Researcher: The target is a bacterial antitoxin, with this sequence: MGTMEDRIIVNPKIMLGKPVIKGTRITVEVILEKLAAGFTKEEILLDYPRLTEKDVHAVLEYASKLVRKLEPPKYAQTPFAKISR

The starting antibody Fv, numbered sequentially along its heavy (H:) and light (L:) chains, is: VH: EVQLQESGPGLVKPGGSLSLSCAASGFTFSSYRMSWVRQTPERGLEWVAYILSEGLTRYAPSTVKGRFTVSRDNAKNTLYLQMNSLTSEDTAVYYCAATDSEKPVGFLYWGQGTLVTVSS VL: DIQMTQSPASLSASVGDRVTITCRASENIDNALAWYQQKPGKSPKLLVYNADSLQEGVPSRFSGSGSGTDFSLTISSLQPEDFATYYCQHDYTSHITFGSGTKLEIK

Structure prediction before any mutation:
Amino acid sequence: MGTMEDRIIVNPKIMLGKPVIKGTRITVEVILEKLAAGFTKEEILLDYPRLTEKDVHAVLEYASKLVRKLEPPKYAQTPFAKISR
Amino acid sequence: EVQLQESGPGLVKPGGSLSLSCAASGFTFSSYRMSWVRQTPERGLEWVAYILSEGLTRYAPSTVKGRFTVSRDNAKNTLYLQMNSLTSEDTAVYYCAATDSEKPVGFLYWGQGTLVTVSS
Amino acid sequence: DIQMTQSPASLSASVGDRVTITCRASENIDNALAWYQQKPGKSPKLLVYNADSLQEGVPSRFSGSGSGTDFSLTISSLQPEDFATYYCQHDYTSHITFGSGTKLEIK
């Protein structure tokens, strides 16, 4: 399986350094927002004719890696408030 | 060899209907976004609609009045355009065109075009 | 809607000339621009995509340039088979539009 990382770039001159899909000004953020709002992958591809299925997968992979780097802190702040729910 | 072949030419009176088809061969039809593009000497090339391999559609604003319906049959490698309530402004050469869903960078394959004439 | 303005509408040139055709978008379209060649009685043929990428099989005398709103297609040494009409087209949004065309004729 090929890596999806090469499809997302960060360039200070593009969208103020927000992560975008390579070759576009379409941000990882806007695609994640559409997915969170219930849009399907297919509906996103319909609205963004320049994107491929692999681009949408790359957005999700990028976000997954960012979340992994943000592991909950182990110190006194209330990380356990999330668990009590 | 890639081929896209539109149905033969049509003559229809204003207010009438016409169905076009486009038979595809030489490529994996179900991996391509399919489009209809029309052309007149006065207006040049005009995108009409596209349809994703899974069936979702987009139409140019000129067709938003519900007159045109694009569909596809991936088992038959065929693209369709249903045109209703036709006016003389719909007279054009109609092309089917294909864009690779994995490399969506324009219209790579084109049919030879079919003339639709709307005239009384 | 994003309007694509091509210029010139027609152009006369001689074999061997360097020719440049321009296309202006009414809004920033990044590099979401393609160029097509169409000969009389034939369907369009894709020449350039992503503003400056040459489609496979297209002669290297063709090149595209530009980004944002201003784009050009250049033919470095015009050949007899290059006399045709050229169209630009954007796919920045789902509402795809074409330029009005530039007819290139032999002088």
């Amino acid at each position: 399986m090929g890596t999806m990382e090469d499809r997302i770039i960060v360039n200070p001159k593009i969208m103020l350094g927000k992560p975008v899909i390579k070759g576009t000004r379409i941000t990882v953020e806007v695609i994640l927002e559409k997915l969170a709002a219930g849009f399907t992958k297919e509906e996103i591809l319909l609205d963004y004719p320049r994107l491929t299925e692999k681009d949408v997968h790359a957005v999700l992979e990028y976000a997954s890696k960012l979340v992994r780097k943000l592991e909950p802190p182990k110190y006194a702040q209330t990380p356990f408030a999330k668990i009590s729910r | 060899e890639v081929q896209l072949q539109e149905s033969g030419p049509g003559l229809v009176k204003p207010g009438g209907s016409l169905s076009l088809s486009c038979a595809a061969s030489g490529f994996t039809f179900s991996s391509y976004r399919m489009s209809w593009v029309r052309q007149t000497p006065e207006r040049g090339l005009e995108w009409v609609a596209y349809i994703l391999s899974e069936g979702l559609t987009r139409y140019a604003p000129s067709t938003v009045k519900g007159r045109f319906t694009v569909s596809r049959d991936n088992a038959k490698n065929t693209l369709y355009l249903q045109m209703n309530s036709l006016t003389s402004e719909d007279t054009a050469v109609y092309y089917c065109a294909a864009t690779d869903s994995e490399k969506p960078v324009g219209f790579l394959y084109w049919g030879q075009g079919t003339l639709v004439t709307v005239s009384s | 809607d994003i309007q694509m303005t091509q210029s010139p509408a027609s152009l006369s040139a001689s074999v061997g000339d360097r020719v440049t055709i321009t296309c202006r978008a009414s809004e920033n379209i990044d590099n979401a621009l393609a160029w097509y060649q169409q000969k009389p009685g034939k369907s369009p043929k894709l020449l350039v995509y992503n503003a400056d990428s040459l489609q496979e099989g297209v002669p290297s005398r063709f090149s595209g340039s530009g980004s944002g709103t201003d784009f050009s297609l250049t033919i470095s040494s015009l050949q007899p088979e290059d006399f045709a009409t050229y169209y630009c087209q954007h796919d920045y949004t789902s509402h795809i539009t074409f330029g009005s065309g530039t007819k290139l004729e032999i002088k």

Modeller: All structures here are computed, and every effect on binding comes from a calculated interface score rather than a measurement.

Researcher: The first candidate combines H:T57V in CDR-H2 with H:K103S in CDR-H3. How does it fare?

Modeller: It scores above the starting design and becomes the parent. Before and after, H:57 only grazes target L46, and H:103 target T52. Elsewhere, H:R33 gains a hydrogen bond to the target's L51 backbone, and H:Y50 settles against target P49. The benefit may be indirect, and neither substitution can claim it alone.

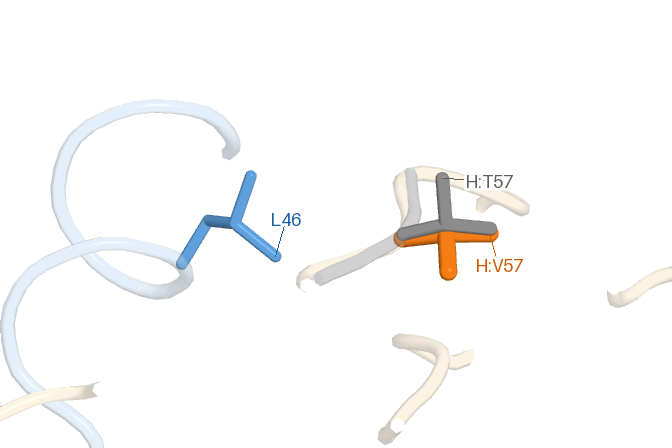
H:T57V beside target L46, with the old side chain gray, the new one orange and target residues blue. Dashes in these pictures mark polar contacts in a single prediction; the text goes by what most predictions agree on, which may be fewer bonds.

Researcher: What about H:R58L, in CDR-H2?

Modeller: It ranks lower than the parent. Arginine lies against target L46 and forms a salt bridge with target D47. Leucine keeps the nonpolar contact but cannot pair with the acid, which probably accounts for the drop.

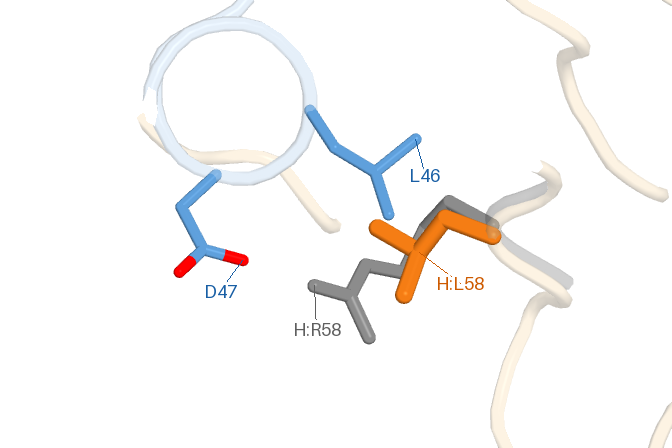
H:R58L with target L46 and D47.

Researcher: And L:T93D, in CDR-L3?

Modeller: This is a far poorer predicted binder, with no reliable placement on the target. The threonine only skims target P49. An added charge near target D47 might be unwelcome, but there are no dependable new contacts to confirm that.

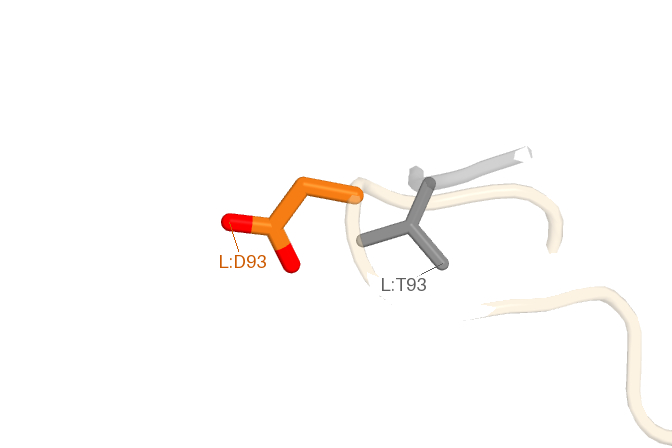
L:T93D laid onto the parent's pose, with no target residue close enough to draw.

Researcher: Suppose H:Y50W in CDR-H2 comes with L:A32R in CDR-L1.

Modeller: The pair scores far below the parent, and its binding mode is uncertain. H:Y50 hydrogen-bonds to the target's L46 backbone and rests on target L46 and P49, while L:A32 sits against target R50. Tryptophan lacks the hydroxyl, and arginine would bring bulk and positive charge beside another arginine. Either could be responsible.

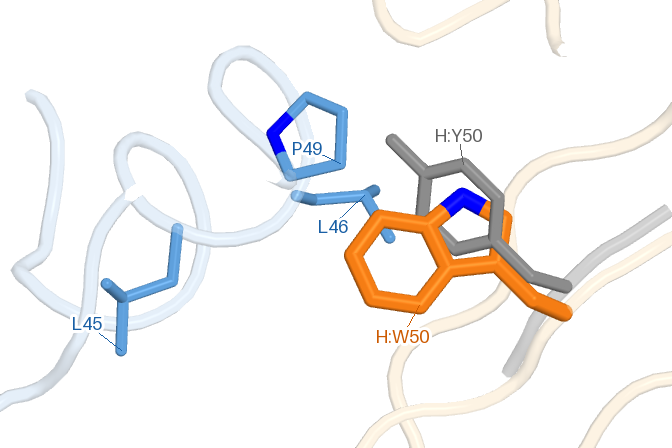
H:Y50W with target L45, L46 and P49.

Researcher: What happens with H:R33Q in CDR-H1 and H:E54D in CDR-H2?

Modeller: That candidate is far inferior by the score, and it adopts a different pose. In the parent, H:R33 hydrogen-bonds to the target backbone at P49 and L51, and H:E54 lies against target E42. Now the glutamine just brushes target G23, and the aspartate pairs with target K22. Losing the arginine's backbone grip may allow the shift, though the substitutions are not separated.

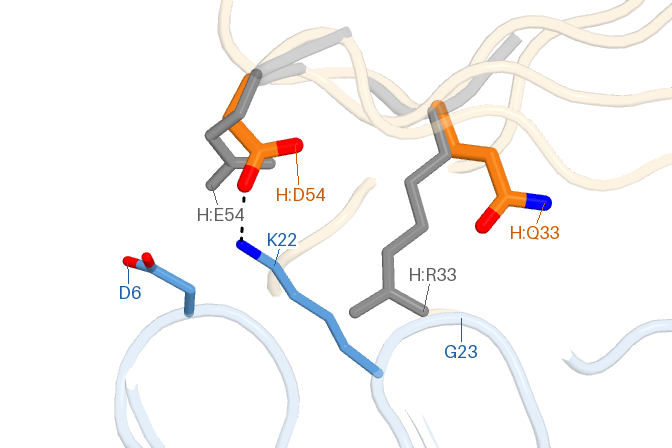
H:R33Q and H:E54D with target D6, K22 and G23, the old binder laid onto the new pose.

Researcher: And H:E54K on its own?

Modeller: It is a better predicted binder and becomes the parent. The glutamate presses a negative charge against target E42. Lysine keeps that contact and forms a salt bridge, so the gain likely comes from turning repulsion into attraction.

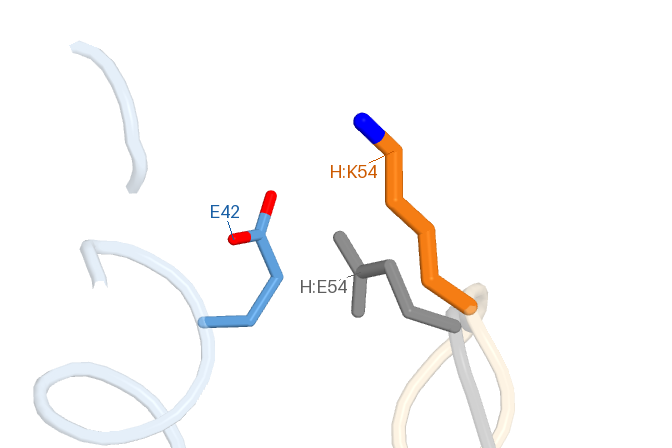
H:E54K with target E42.

Researcher: How about L:N28D in CDR-L1 with L:S94A in CDR-L3?

Modeller: The pair ranks higher, and both substitutions are carried forward. The asparagine has no stable contact, whereas L:D28 forms a salt bridge with target R25. Alanine rests against target D47, as serine does. Compared with the parent, L:D30 also gains a hydrogen bond to the target's R25 backbone and a salt bridge with target R50. Better charge matching is plausible, but alanine may contribute too.

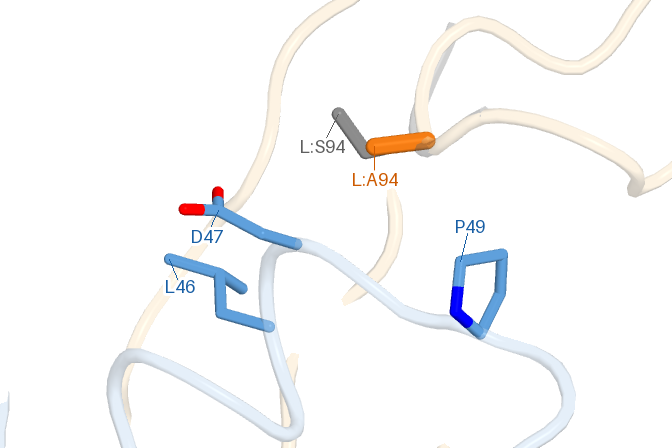
L:S94A with target L46, D47 and P49.

Researcher: What do H:R33F and, in CDR-H3, H:E102M do?

Modeller: Together they score far below the parent. Phenylalanine cannot make the arginine's hydrogen bond to the target's P49 backbone and hardly reaches that residue. Methionine removes a negative charge near target E53 and touches target K54, while L:D91 gains a salt bridge with target R50. I suspect the lost arginine outweighs these gains, although it is not changed alone.

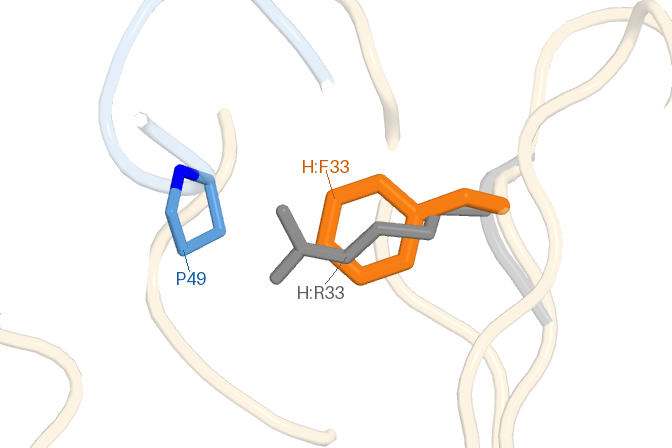
H:R33F with target P49.

Researcher: Next is L:D28A, with L:D91E in CDR-L3.

Modeller: This candidate ranks much lower. Alanine gives up the salt bridge to target R25, and L:D30 loses its bridge to target R50. Either acid at L:91 only grazes target P49 and R50. Weaker charge pairing is a likely factor, but the longer glutamate may also cost something.

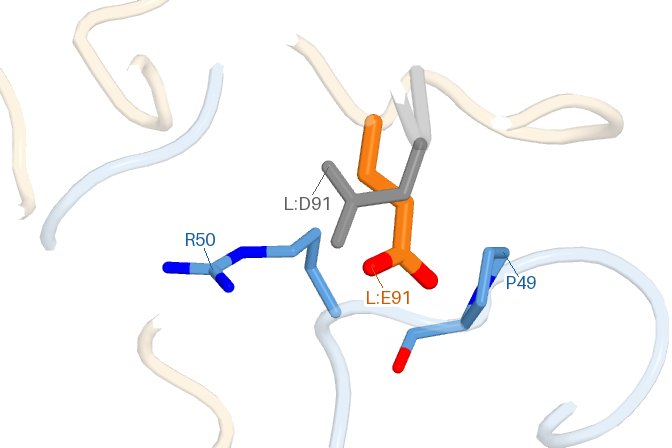
L:D91E with target P49 and R50.

Researcher: What if H:S103K restores the original lysine?

Modeller: It scores about level with the parent, which keeps its serine. Both residues make only glancing contact with target T52, though the variant loses the L:D30 hydrogen bond to the target's R25 backbone. This hints that H:T57V matters more in the first candidate, although the background has since changed.

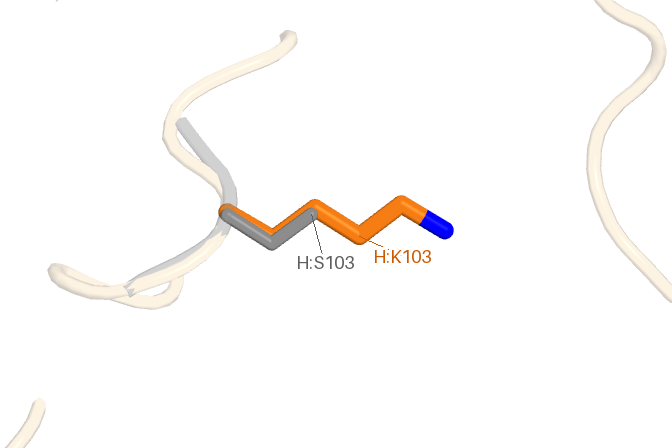
H:S103K, with no target residue close enough to draw.

Researcher: And H:V57T together with L:A32F?

Modeller: The pair is inferior by the score. H:57 still skims target L46. Phenylalanine keeps alanine's contact with target R50 and reaches target T24. Around target R50, H:P104 gains a backbone hydrogen bond and L:D91 a salt bridge, but L:D30 loses its bridge and L:N31 its hydrogen bond. The ring may disturb this network, or losing the valine may hurt.

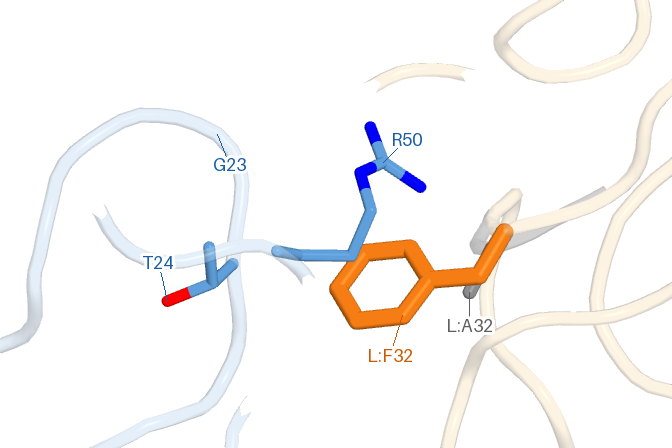
L:A32F with target G23, T24 and R50.

Researcher: How does L:D28K compare?

Modeller: It scores below the parent. Lysine cannot pair with target R25 and finds no lasting contact, and the L:D30 bridge to target R50 disappears too. As a lone substitution, it supports a preference for acid at L:28.

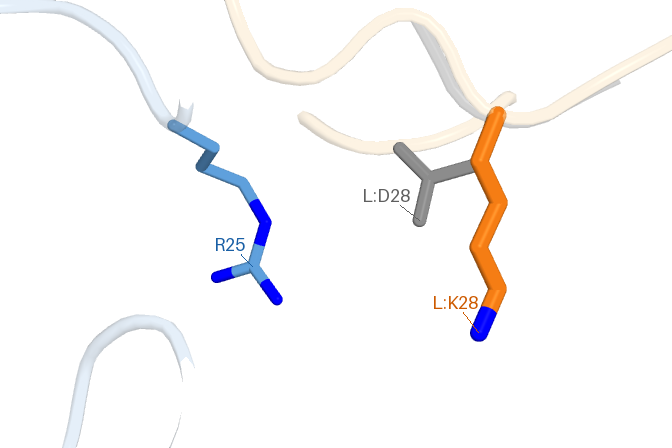
L:D28K with target R25.

Researcher: Now take H:V57T with L:A32Y.

Modeller: That ranks far lower than the parent. H:57 again grazes target L46. Tyrosine contacts target T24 and R50 and hydrogen-bonds to the target's R25 backbone, and the same H:P104 and L:D91 contacts appear. However, L:D30 loses its bond to that backbone, L:D28 loses its salt bridge, and H:Y50 leaves target P49. Only a hydroxyl separates this from the phenylalanine candidate, so it may deepen the loss by displacing the partners of target R25.

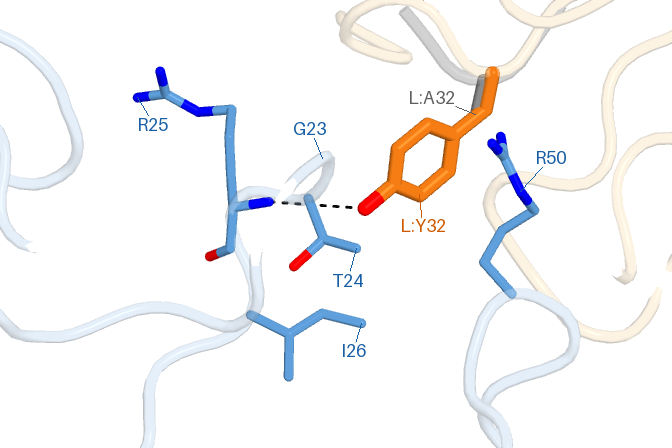
L:A32Y with target G23, T24, R25, I26 and R50.

Researcher: What about H:R58D plus L:D28K?

Modeller: It is a much poorer predicted binder. The salt bridges to target D47 and R25 go, as does the L:D30 bridge to target R50. Aspartate still touches target L46, but H:Y50 loses both its hydrogen bond and its packing there. The drop exceeds that of L:D28K alone, suggesting an extra penalty for putting an acid beside target D47.

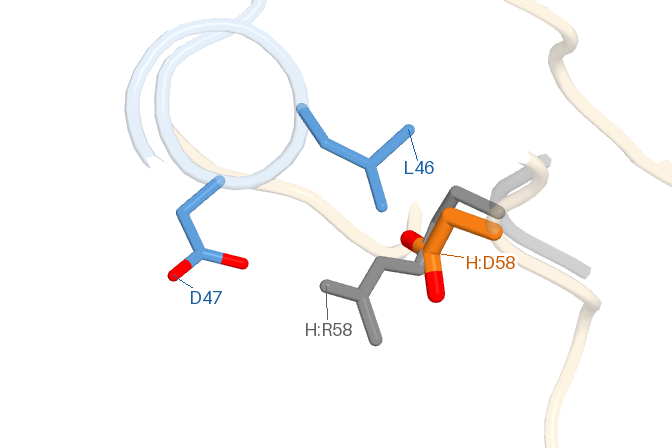
H:R58D with target L46 and D47.

Researcher: And H:E102W with L:A94N?

Modeller: They score far below the parent. Tryptophan replaces the like-charge encounter at target E53 with packing against target E53 and K54. Asparagine keeps alanine's contact with target D47 and adds a hydrogen bond. The L:D30 bridge to target R50 is lost, but the contacts do not readily explain so large a fall.

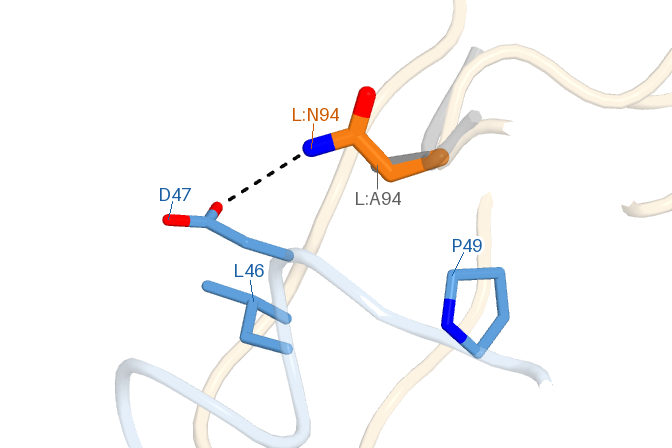
L:A94N with target L46, D47 and P49.

Researcher: How does H:L52F, in CDR-H2, fare with L:D28G?

Modeller: The candidate is far inferior by the score. Phenylalanine lies against target L45 and L46, just as leucine does. Glycine forfeits the bridge to target R25, while L:D30 and L:N50 lose their polar links to target R50. That resembles the other replacements of L:D28, though the bulkier ring could add to the cost.

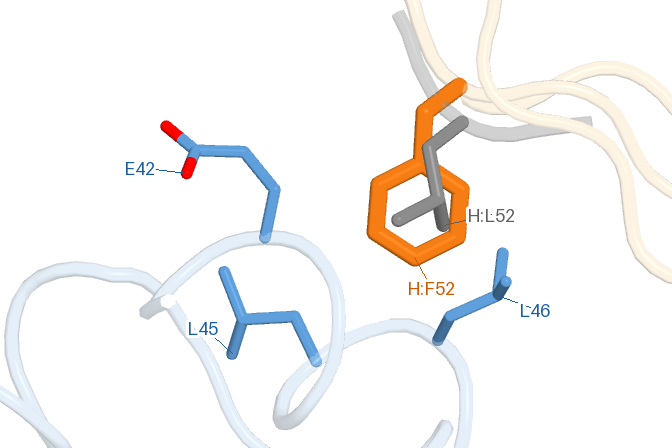
H:L52F with target E42, L45 and L46.

Researcher: What about H:V57A with L:A94N?

Modeller: It ranks much lower. H:57 stays in faint contact with target L46, asparagine again adds a hydrogen bond to target D47, and H:Y50 comes away from target P49. Both candidates with this asparagine fall sharply, so L:94 may need a small residue, but each includes another substitution.

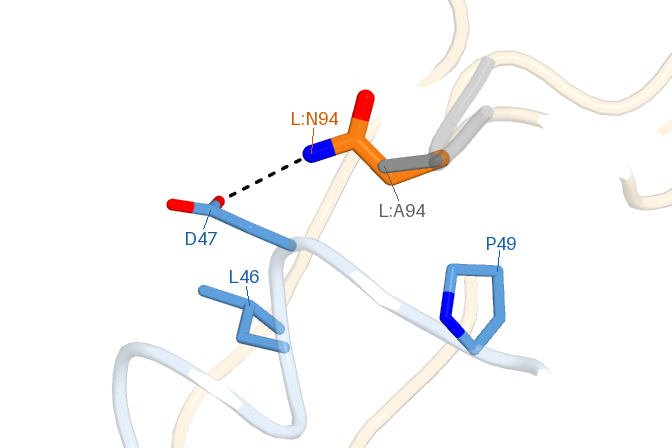
L:A94N with target L46, D47 and P49.

Researcher: Which design is best overall?

Modeller: The one carrying H:T57V, H:K103S, H:E54K, L:N28D and L:S94A. It scores far above the start and has a confidently predicted interface. Its sequence is: VH: EVQLQESGPGLVKPGGSLSLSCAASGFTFSSYRMSWVRQTPERGLEWVAYILSKGLVRYAPSTVKGRFTVSRDNAKNTLYLQMNSLTSEDTAVYYCAATDSESPVGFLYWGQGTLVTVSS VL: DIQMTQSPASLSASVGDRVTITCRASEDIDNALAWYQQKPGKSPKLLVYNADSLQEGVPSRFSGSGSGTDFSLTISSLQPEDFATYYCQHDYTAHITFGSGTKLEIK

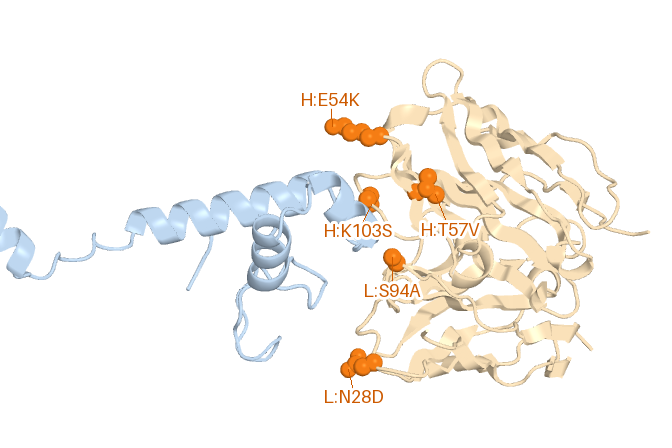
The whole final complex, with the target pale blue, the binder pale orange and side chains that differ from the start as orange spheres.

Researcher: So what does this target want from a binder?

Modeller: The predictions favor matched charges around a nonpolar patch. On the heavy chain, that means positive side chains at H:K54 and H:R58, facing target E42 and D47. Between them, H:L52, H:L56 and H:Y50 cover the patch around target L46. H:Y50 and H:R33 donate hydrogen bonds to the target backbone, and H:P104 rests on target R50 and T52.

On the light chain, they favor acids at L:D28 and L:D30 for target R25 and R50, with L:N31 and L:N50 hydrogen-bonding to the latter. Small residues at L:32 and L:94 and valine at H:57 also look preferable, though that evidence comes from paired substitutions. H:103 accepts serine or lysine.

The predictions argue against like charges facing each other, aspartate at L:93, and giving up H:R33, H:R58 or L:D28. They also caution against enlarging a side chain for an extra contact when it disrupts the existing network around target R25 and R50.